The target is 6-carboxy-5,6,7,8-tetrahydropterin synthase from the Bacteroidota/Chlorobiota group.

Target sequence: MIFITRREHFSCSHKLENPDLNLNENKEIFGKCNNFHGHNYYLEVTLTGEVNPKSGYVMDLKKLKEIIHSEILNKIDHQYLNELEMFKGIIPTTENMAMVFWKILKEKIKGDGNPVKLFSIKLYETEKNYVEFRGE

Starting binder, the first parent: GLVREAEKSFEEAKEFLKEVVKRKKLPKEEARQVYSRALFLLIMGSGYGKYSEEDKDKVEAILEEYKKKLEELFKELGAEVIR

Folding the sequences together gives this model.
Amino acid sequence: MIFITRREHFSCSHKLENPDLNLNENKEIFGKCNNFHGHNYYLEVTLTGEVNPKSGYVMDLKKLKEIIHSEILNKIDHQYLNELEMFKGIIPTTENMAMVFWKILKEKIKGDGNPVKLFSIKLYETEKNYVEFRGE
Amino acid sequence: GLVREAEKSFEEAKEFLKEVVKRKKLPKEEARQVYSRALFLLIMGSGYGKYSEEDKDKVEAILEEYKKKLEELFKELGAEVIR
């Protein structure tokens, strides 16, 4: 079983807040993250699938890069996440970001006549701290 | 200090918003991204995360005020912001 990974980076800002809770509850739950702040993220998108005998690829990594940029990075890099449509009604925690990215990319990942699927999203909040989501 | 840095960031975010939106009415999704980018400039230019605990509350209040002013400006420029 072959796994291929593309790693990207981006910067964005956010404020972690549940609009259904009061100020004190939000401060208790989110602490410092209930203030405006930002991160430099690393995003790793991992696919698995069968090698296409015509090309020798699971998927061309240049094409994977283009999908990640068009669907994710061009929309979120240098943005305040709370105002973006993709996070409407969603607290933009690292966990929720990873799940939103999965949902978007799962619909766009397709082989060229060969089986290919999204295997995992790893989203690094720092170089050392990450969330990994493998779908359901 | 911190108030001056936040004010400078606000002026930069305001000029960015005016320059991008002023020339033509943007489609709704592009306008939201422009507004989101202006807020990023405000937050990142204010030196977030570099404050003492005491200064953090002051800067947060200032950023909330400036965010409201940017939203008002965005609405005045004829761009729609999703509520």

Every structure, contact and verdict on binding below is computed from predicted models; nothing here has been measured.

## Q33R and I82L

What happens when binder helix 2 trades a neutral glutamine for a charged arginine, Q33R, while helix 3 swaps one greasy side chain for another near the chain's end, I82L?

Result: The calculation neither favors nor disfavors the pair, so the parent stays. Q33 hydrogen-bonds to the backbone of target K75; R33 loses that bond and rests against K75 instead. Residue 82 has no steady target contact before or after. Arginine and lysine are both positive, which may be why the new contact brings no gain.

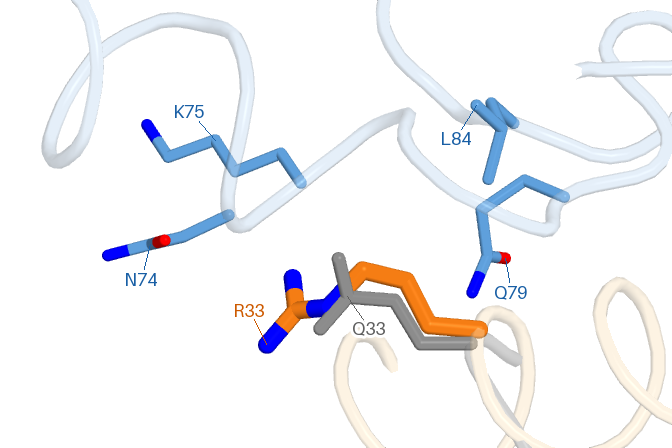
Close-up of the Q33R swap, with the old side chain in gray, the new one in orange and target residues N74, K75, Q79 and L84 in blue. These views use one predicted model apiece and draw its polar contacts as dashes; the discussion ignores those that don't recur across predictions.

## I82V

Does trimming the same helix 3 isoleucine to valine, I82V, matter on its own?

Result: The variant is predicted to bind about as well as the parent, which is kept. I82 makes no steady contact, and V82 only grazes target E83. Elsewhere, binder K56 no longer sits close to the like-charged K32 of the target. With so little touching at position 82, a small change in size probably has little to act on.

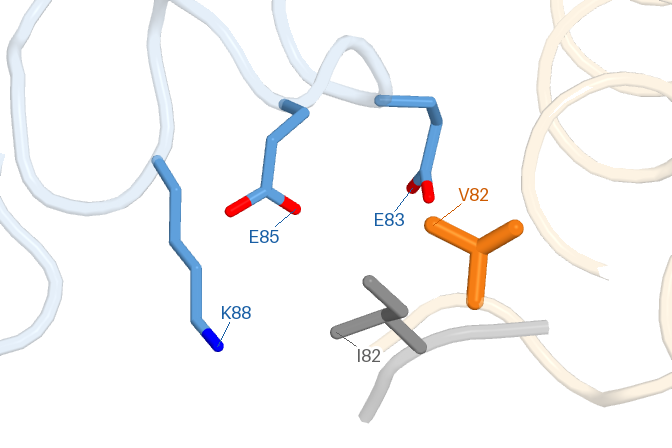
Close-up of the I82V swap beside target residues E83, E85 and K88.

## S36F

Helix 2 carries a small, polar serine at position 36. Would a large aromatic ring, S36F, serve better?

Result: The swap is disfavored by the calculation, and the parent stands. The S36 side chain hydrogen-bonds to target Q79 and to the backbone of Y80, and F36 has neither bond. A backbone-to-backbone bond with Y80 survives, and the ring gains contact with E83 and L84. Binder I43 also picks up H37, while Y35 loses E83. The likely reason is that phenylalanine's side chain cannot hydrogen-bond as serine's does.

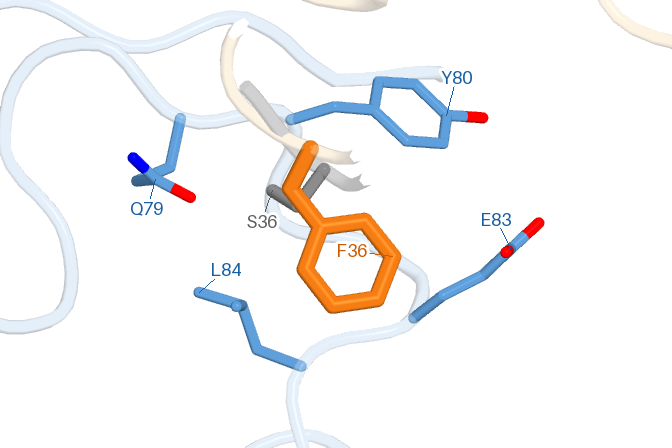
Close-up of the S36F swap with target residues Q79, Y80, E83 and L84.

## E29K

E29, on helix 2, is negative. What if its charge is reversed with E29K?

Result: By the model, the variant is neither more nor less likely to bind, and the parent is retained. E29 lies close to target E85, a pairing of like charges. K29 escapes that pairing but finds no steady contact of its own. The original repulsion is probably weak, since removing it changes so little.

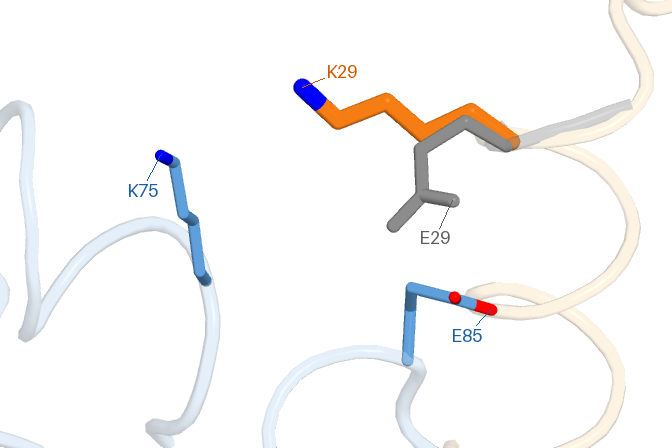
Close-up of the E29K swap near target residues K75 and E85.

## R32L and S36Q

Two helix 2 positions change together: R32L gives up a positive charge for a greasy side chain, and S36Q keeps a polar group but makes it longer. Is polarity at 36 enough?

Result: This pair is predicted to impair binding severely, so the parent remains. R32 packs against target E83, while L32 has no steady contact. Q36 touches L84 but loses all of serine's hydrogen bonds to Q79 and Y80. Binder Q33 and Y35 also lose their contacts with K75 and E83, though I43 gains H37. Losing so many polar contacts at once plausibly explains the drop, but the two swaps cannot be judged separately.

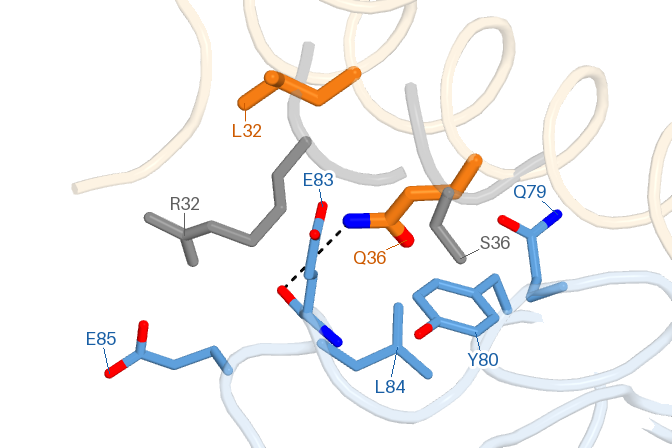
Close-up of the R32L and S36Q swaps with target residues Q79, Y80, E83, L84 and E85.

## E64Q

On helix 3, how much does the negative charge of E64 matter? E64Q removes it and keeps nearly the same shape.

Result: The variant is predicted to hold level with the parent, which is not replaced. E64 forms a salt bridge with target K15 and packs against F36. Q64 keeps the packing and loses the salt bridge, while I43 gains H37. Binder E60 also pairs with K15, which may soften the loss.

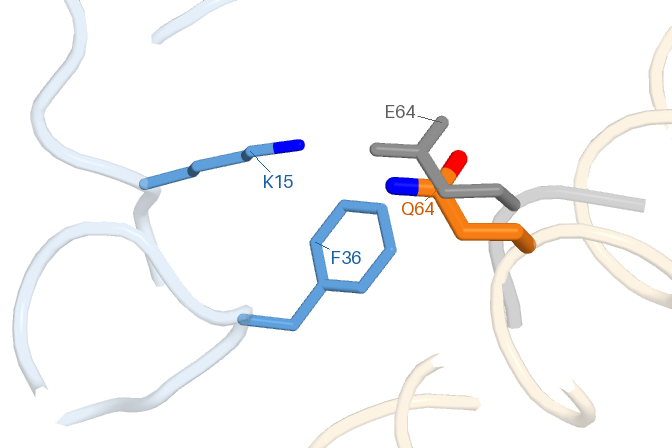
Close-up of the E64Q swap with target residues K15 and F36.

## R37A and F40Y

Now helix 2 changes twice: R37A cuts a long, charged side chain to a stub, and F40Y adds a hydroxyl to an aromatic ring. What does the pair do?

Result: The model rates the variant far less likely to bind, and the parent carries on. In the parent, R37 packs on target H78, and F40 covers S11, C12, H78 and Q79. For the variant, the prediction does not settle on a trustworthy placement, so there are no new contacts to compare. The contacts therefore cannot say which swap is responsible.

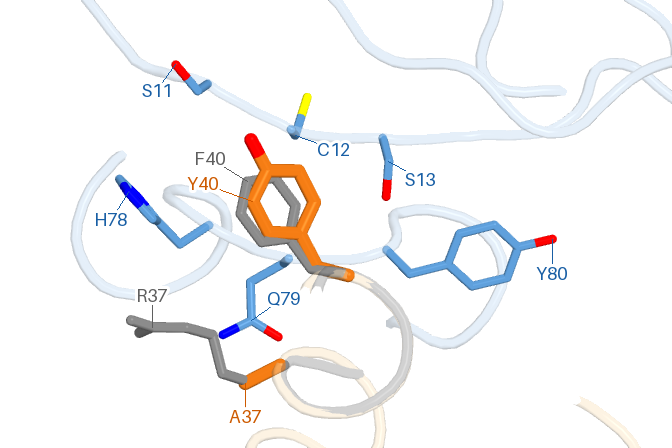
Close-up of the R37A and F40Y swaps, with the variant laid onto the earlier design's pose, near target residues S11, C12, S13, H78, Q79 and Y80.

## F40Y and E60D

F40Y returns with a different partner, E60D on helix 3, which keeps the negative charge on a shorter side chain. Is the answer the same?

Result: The pair is predicted to bind more tightly and becomes the new parent. Y40 keeps all of F40's packing and adds a hydrogen bond to target S11. D60 keeps the salt bridge with K15 and the contacts with F36, and adds a hydrogen bond to N35. Nearby, binder D57 gains a salt bridge with K27 and a hydrogen bond to N35. Added polar contacts with no packing lost could account for the gain, though the two swaps share the credit.

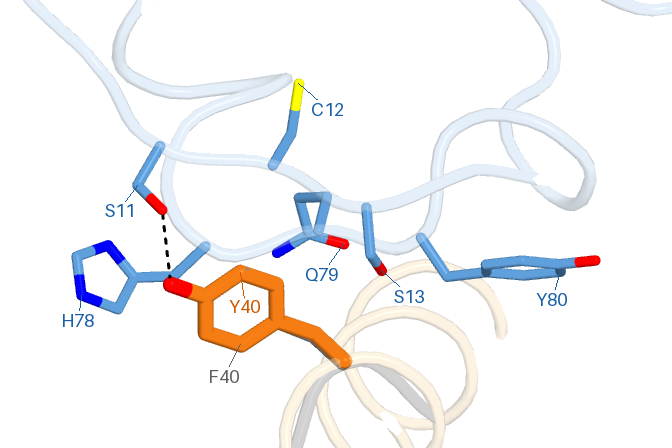
Close-up of the F40Y swap with target residues S11, C12, S13, H78, Q79 and Y80.

## I82A

In the new parent, can helix 3 do without most of the side chain at position 82? I82A tests it.

Result: The calculation sees no real difference, so the parent is unchanged. I82 only brushes target E85, and A82 has no steady contact. A side chain that touches so little probably contributes little.

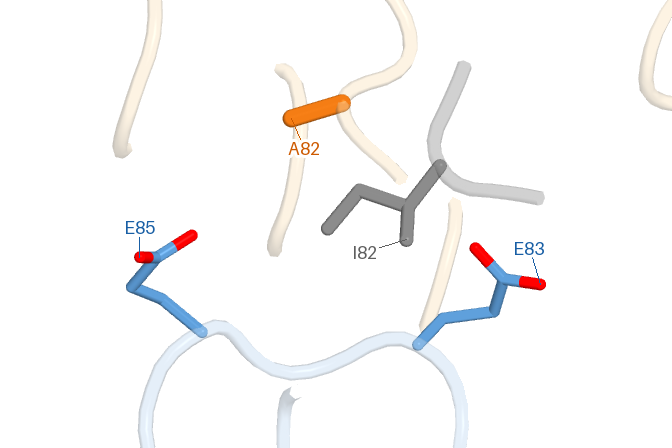
Close-up of the I82A swap near target residues E83 and E85.

## K56L

K56 is a charged residue on helix 3. What if it turns greasy, with K56L?

Result: The swap is favored by the calculation, and L56 joins the parent. K56 makes only slight contact with target N35, whereas L56 packs on both N35 and K32. Because this swap stands alone, the predicted gain belongs to it. Leucine also removes a positive charge from the neighborhood of positive K32, which probably helps.

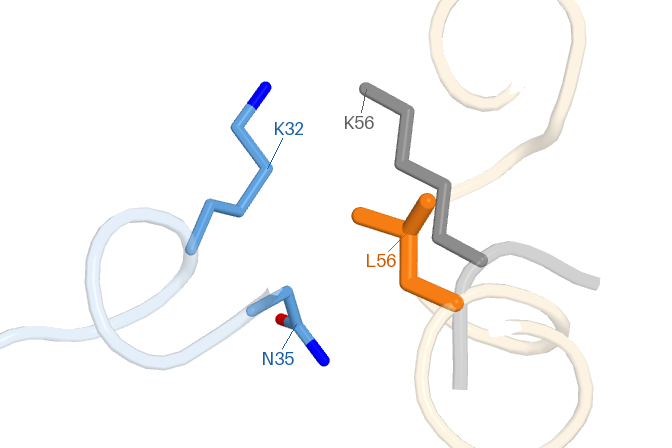
Close-up of the K56L swap with target residues K32 and N35.

## Q33R and Y48P

Q33R comes back, this time with Y48P, which replaces an aromatic loop residue with a compact, rigid one. Does the loop need its tyrosine?

Result: The variant is predicted to match the parent, which stays in place. R33 trades the bond to K75's backbone for packing on K75, and its own backbone now hydrogen-bonds to Q79. Y48 packs on target H37 and bonds to the backbone of G38; P48 merely skims F36 and H37, and I43 loses H37. The contacts do not explain why these losses cost so little.

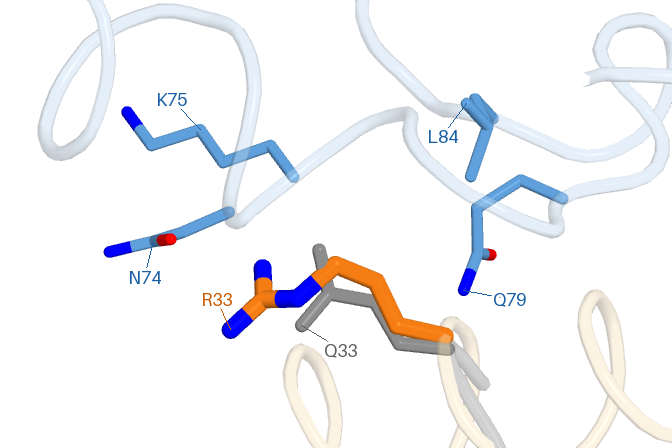
Close-up of the Q33R swap with target residues N74, K75, Q79 and L84.

## Y35F

Does helix 2 need the hydroxyl on Y35? Y35F removes it and leaves the ring.

Result: No clear change in binding is predicted, and the parent is kept. Both rings pack on target E83, although binder K67 loses its salt bridge with that same residue. The shared aromatic packing may be what matters most here.

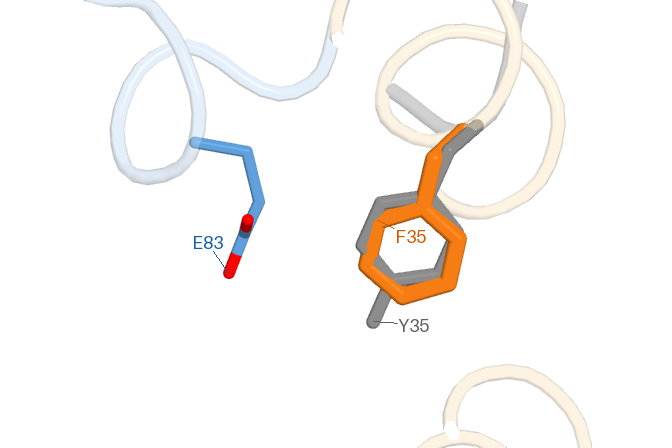
Close-up of the Y35F swap with target residue E83.

## Q33R alone

With no partner swap to confuse matters, what does Q33R do?

Result: By the model, it is as likely to bind as the parent, which again stays. The side-chain bond to K75's backbone gives way to packing on K75, plus a hydrogen bond from R33's backbone to Q79. One modest set of contacts seems to stand in for another.

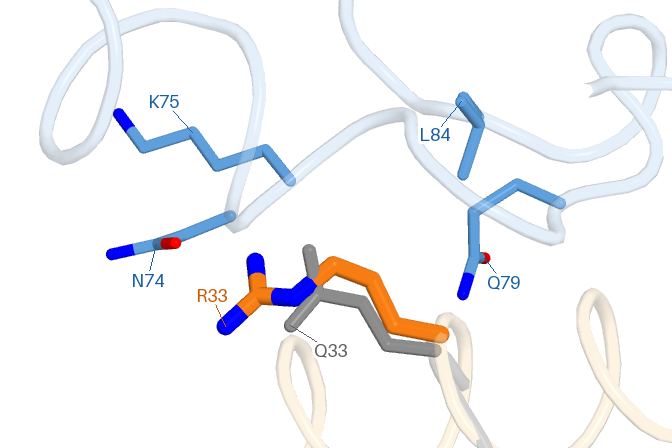
Close-up of the Q33R swap, made alone, with target residues N74, K75, Q79 and L84.

## R32E and I43L

R32E reverses a charge on helix 2, and I43L reshapes a greasy side chain on the same helix. How much can that disturb?

Result: The pair is strongly disfavored by the calculation, and the parent holds. R32 barely meets target E83; E32 packs on L84 and E85 and bonds to E85's backbone, but sets two negative charges close together. L43 keeps F36 and Y80 but loses S13 and H37. Y48 loses its bond to G38, while R37's backbone gains one to Q79. Repulsion at E85 is a plausible contributor, but the swaps are not separated.

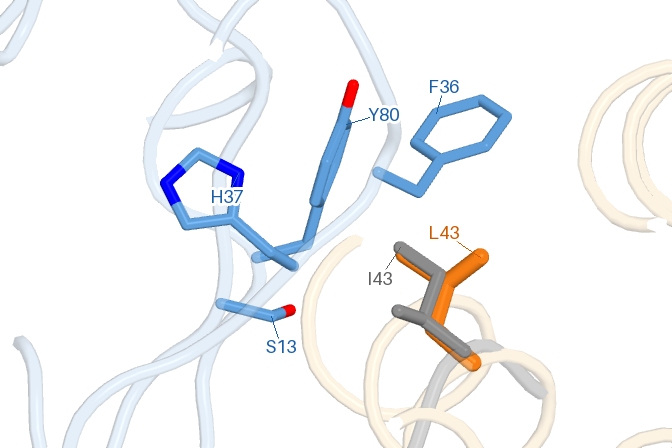
Close-up of the I43L swap with target residues S13, F36, H37 and Y80.

## D57N

Helix 3's D57 gives up its charge in D57N but stays polar. Is the charge essential?

Result: The variant is predicted to bind about as well as the parent, which remains. D57 has a salt bridge with target K27 and a hydrogen bond to N35; N57 hydrogen-bonds to both. Keeping both partners through polar contacts may be enough.

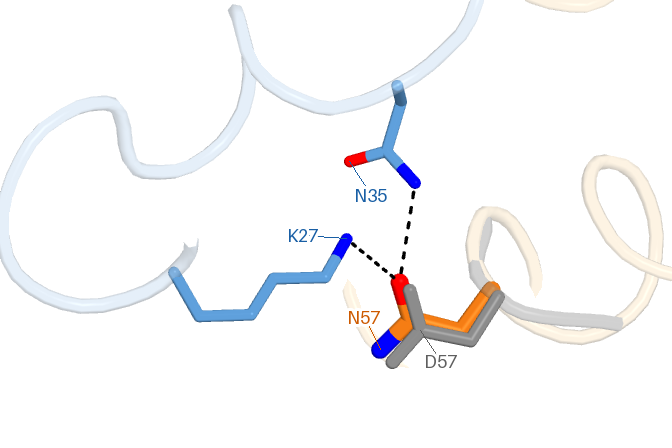
Close-up of the D57N swap with target residues K27 and N35.

## Y40H

Position 40 on helix 2 now holds tyrosine. Would histidine, another aromatic that can hydrogen-bond, do the same job?

Result: Y40H is predicted to bind more weakly, so Y40 is kept. H40 loses both the bond to target S11 and the packing on it. It still packs on C12, H78 and Q79, and gains packing on S13 with bonds to its side chain and backbone. I43 loses H37. Histidine's smaller side chain may cover this patch less well, despite the new bonds.

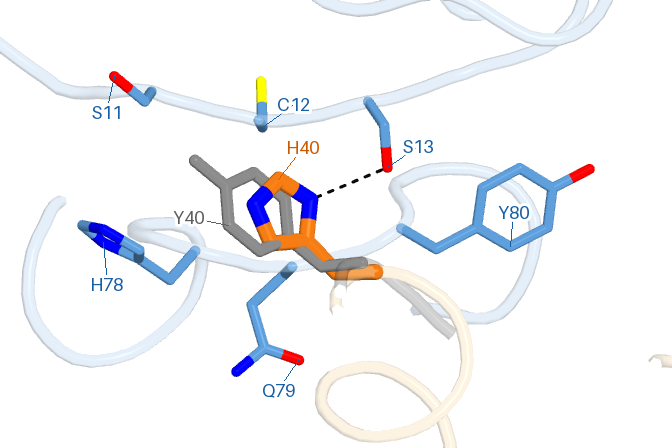
Close-up of the Y40H swap with target residues S11, C12, S13, H78, Q79 and Y80.

## Y35K and D60N

Y35K puts a positive charge on helix 2, and D60N removes a negative one from helix 3. Do they balance out?

Result: The pair is predicted to impair binding, and the parent survives. K35 packs on target E83 and forms a salt bridge with it, but K67 loses its own. N60 keeps F36 and its packing on N35, yet loses the salt bridge with K15 and the hydrogen bond to N35. D57 also loses N35. Small gains appear at S36, Y48 and E53. The lost charge pairing with K15 may weigh most, though neither swap is tested alone.

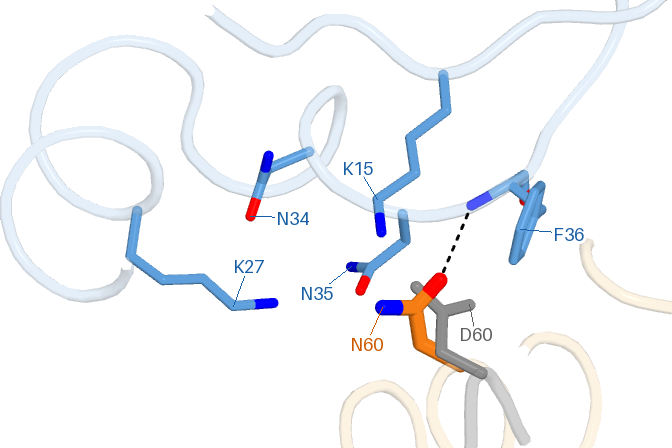
Close-up of the D60N swap with target residues K15, K27, N34, N35 and F36.

## The final design

The best design overall is the parent carrying F40Y, E60D and K56L, and it is predicted to bind more tightly than the starting binder.

Final sequence: GLVREAEKSFEEAKEFLKEVVKRKKLPKEEARQVYSRALYLLIMGSGYGKYSEEDLDKVDAILEEYKKKLEELFKELGAEVIR

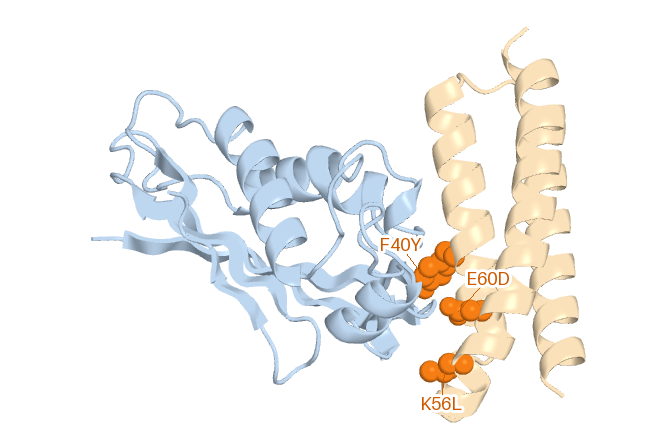
The whole final complex, with the target in pale blue, the binder in pale orange and the side chains that differ from the start as orange spheres.

## What this target wants

The predictions favor a binder that lays two helices across the target, with helix 2 supplying snug polar and aromatic contacts and helix 3 supplying acids and greasy packing.

On helix 2, position 36 calls for something small that can hydrogen-bond to Q79 and Y80: phenylalanine is disfavored alone, and glutamine fares badly alongside R32L. Position 40 suits a tyrosine, which packs broadly and bonds to S11. Histidine is predicted to be weaker, while tyrosine's edge over phenylalanine is seen only together with E60D. An aromatic at 35 is a safe choice, with or without its hydroxyl. Keeping R32, R37 and I43 is prudent, since changes there appear only in losing pairs.

On helix 3, leucine at 56 has the clearest support, packing by K32 and N35. Aspartate at 60 faces K15 and N35, and its charge seems worth keeping, though its rise and its loss are both seen only in pairs. Positions 57 and 64 tolerate a neutral amide in place of the acid.

Positions 29, 33 and 82 look forgiving, so they offer little leverage. What to avoid is bulk that displaces the hydrogen bonds at 36, and, more tentatively, negative charge near E85 or the loss of the acid facing K15.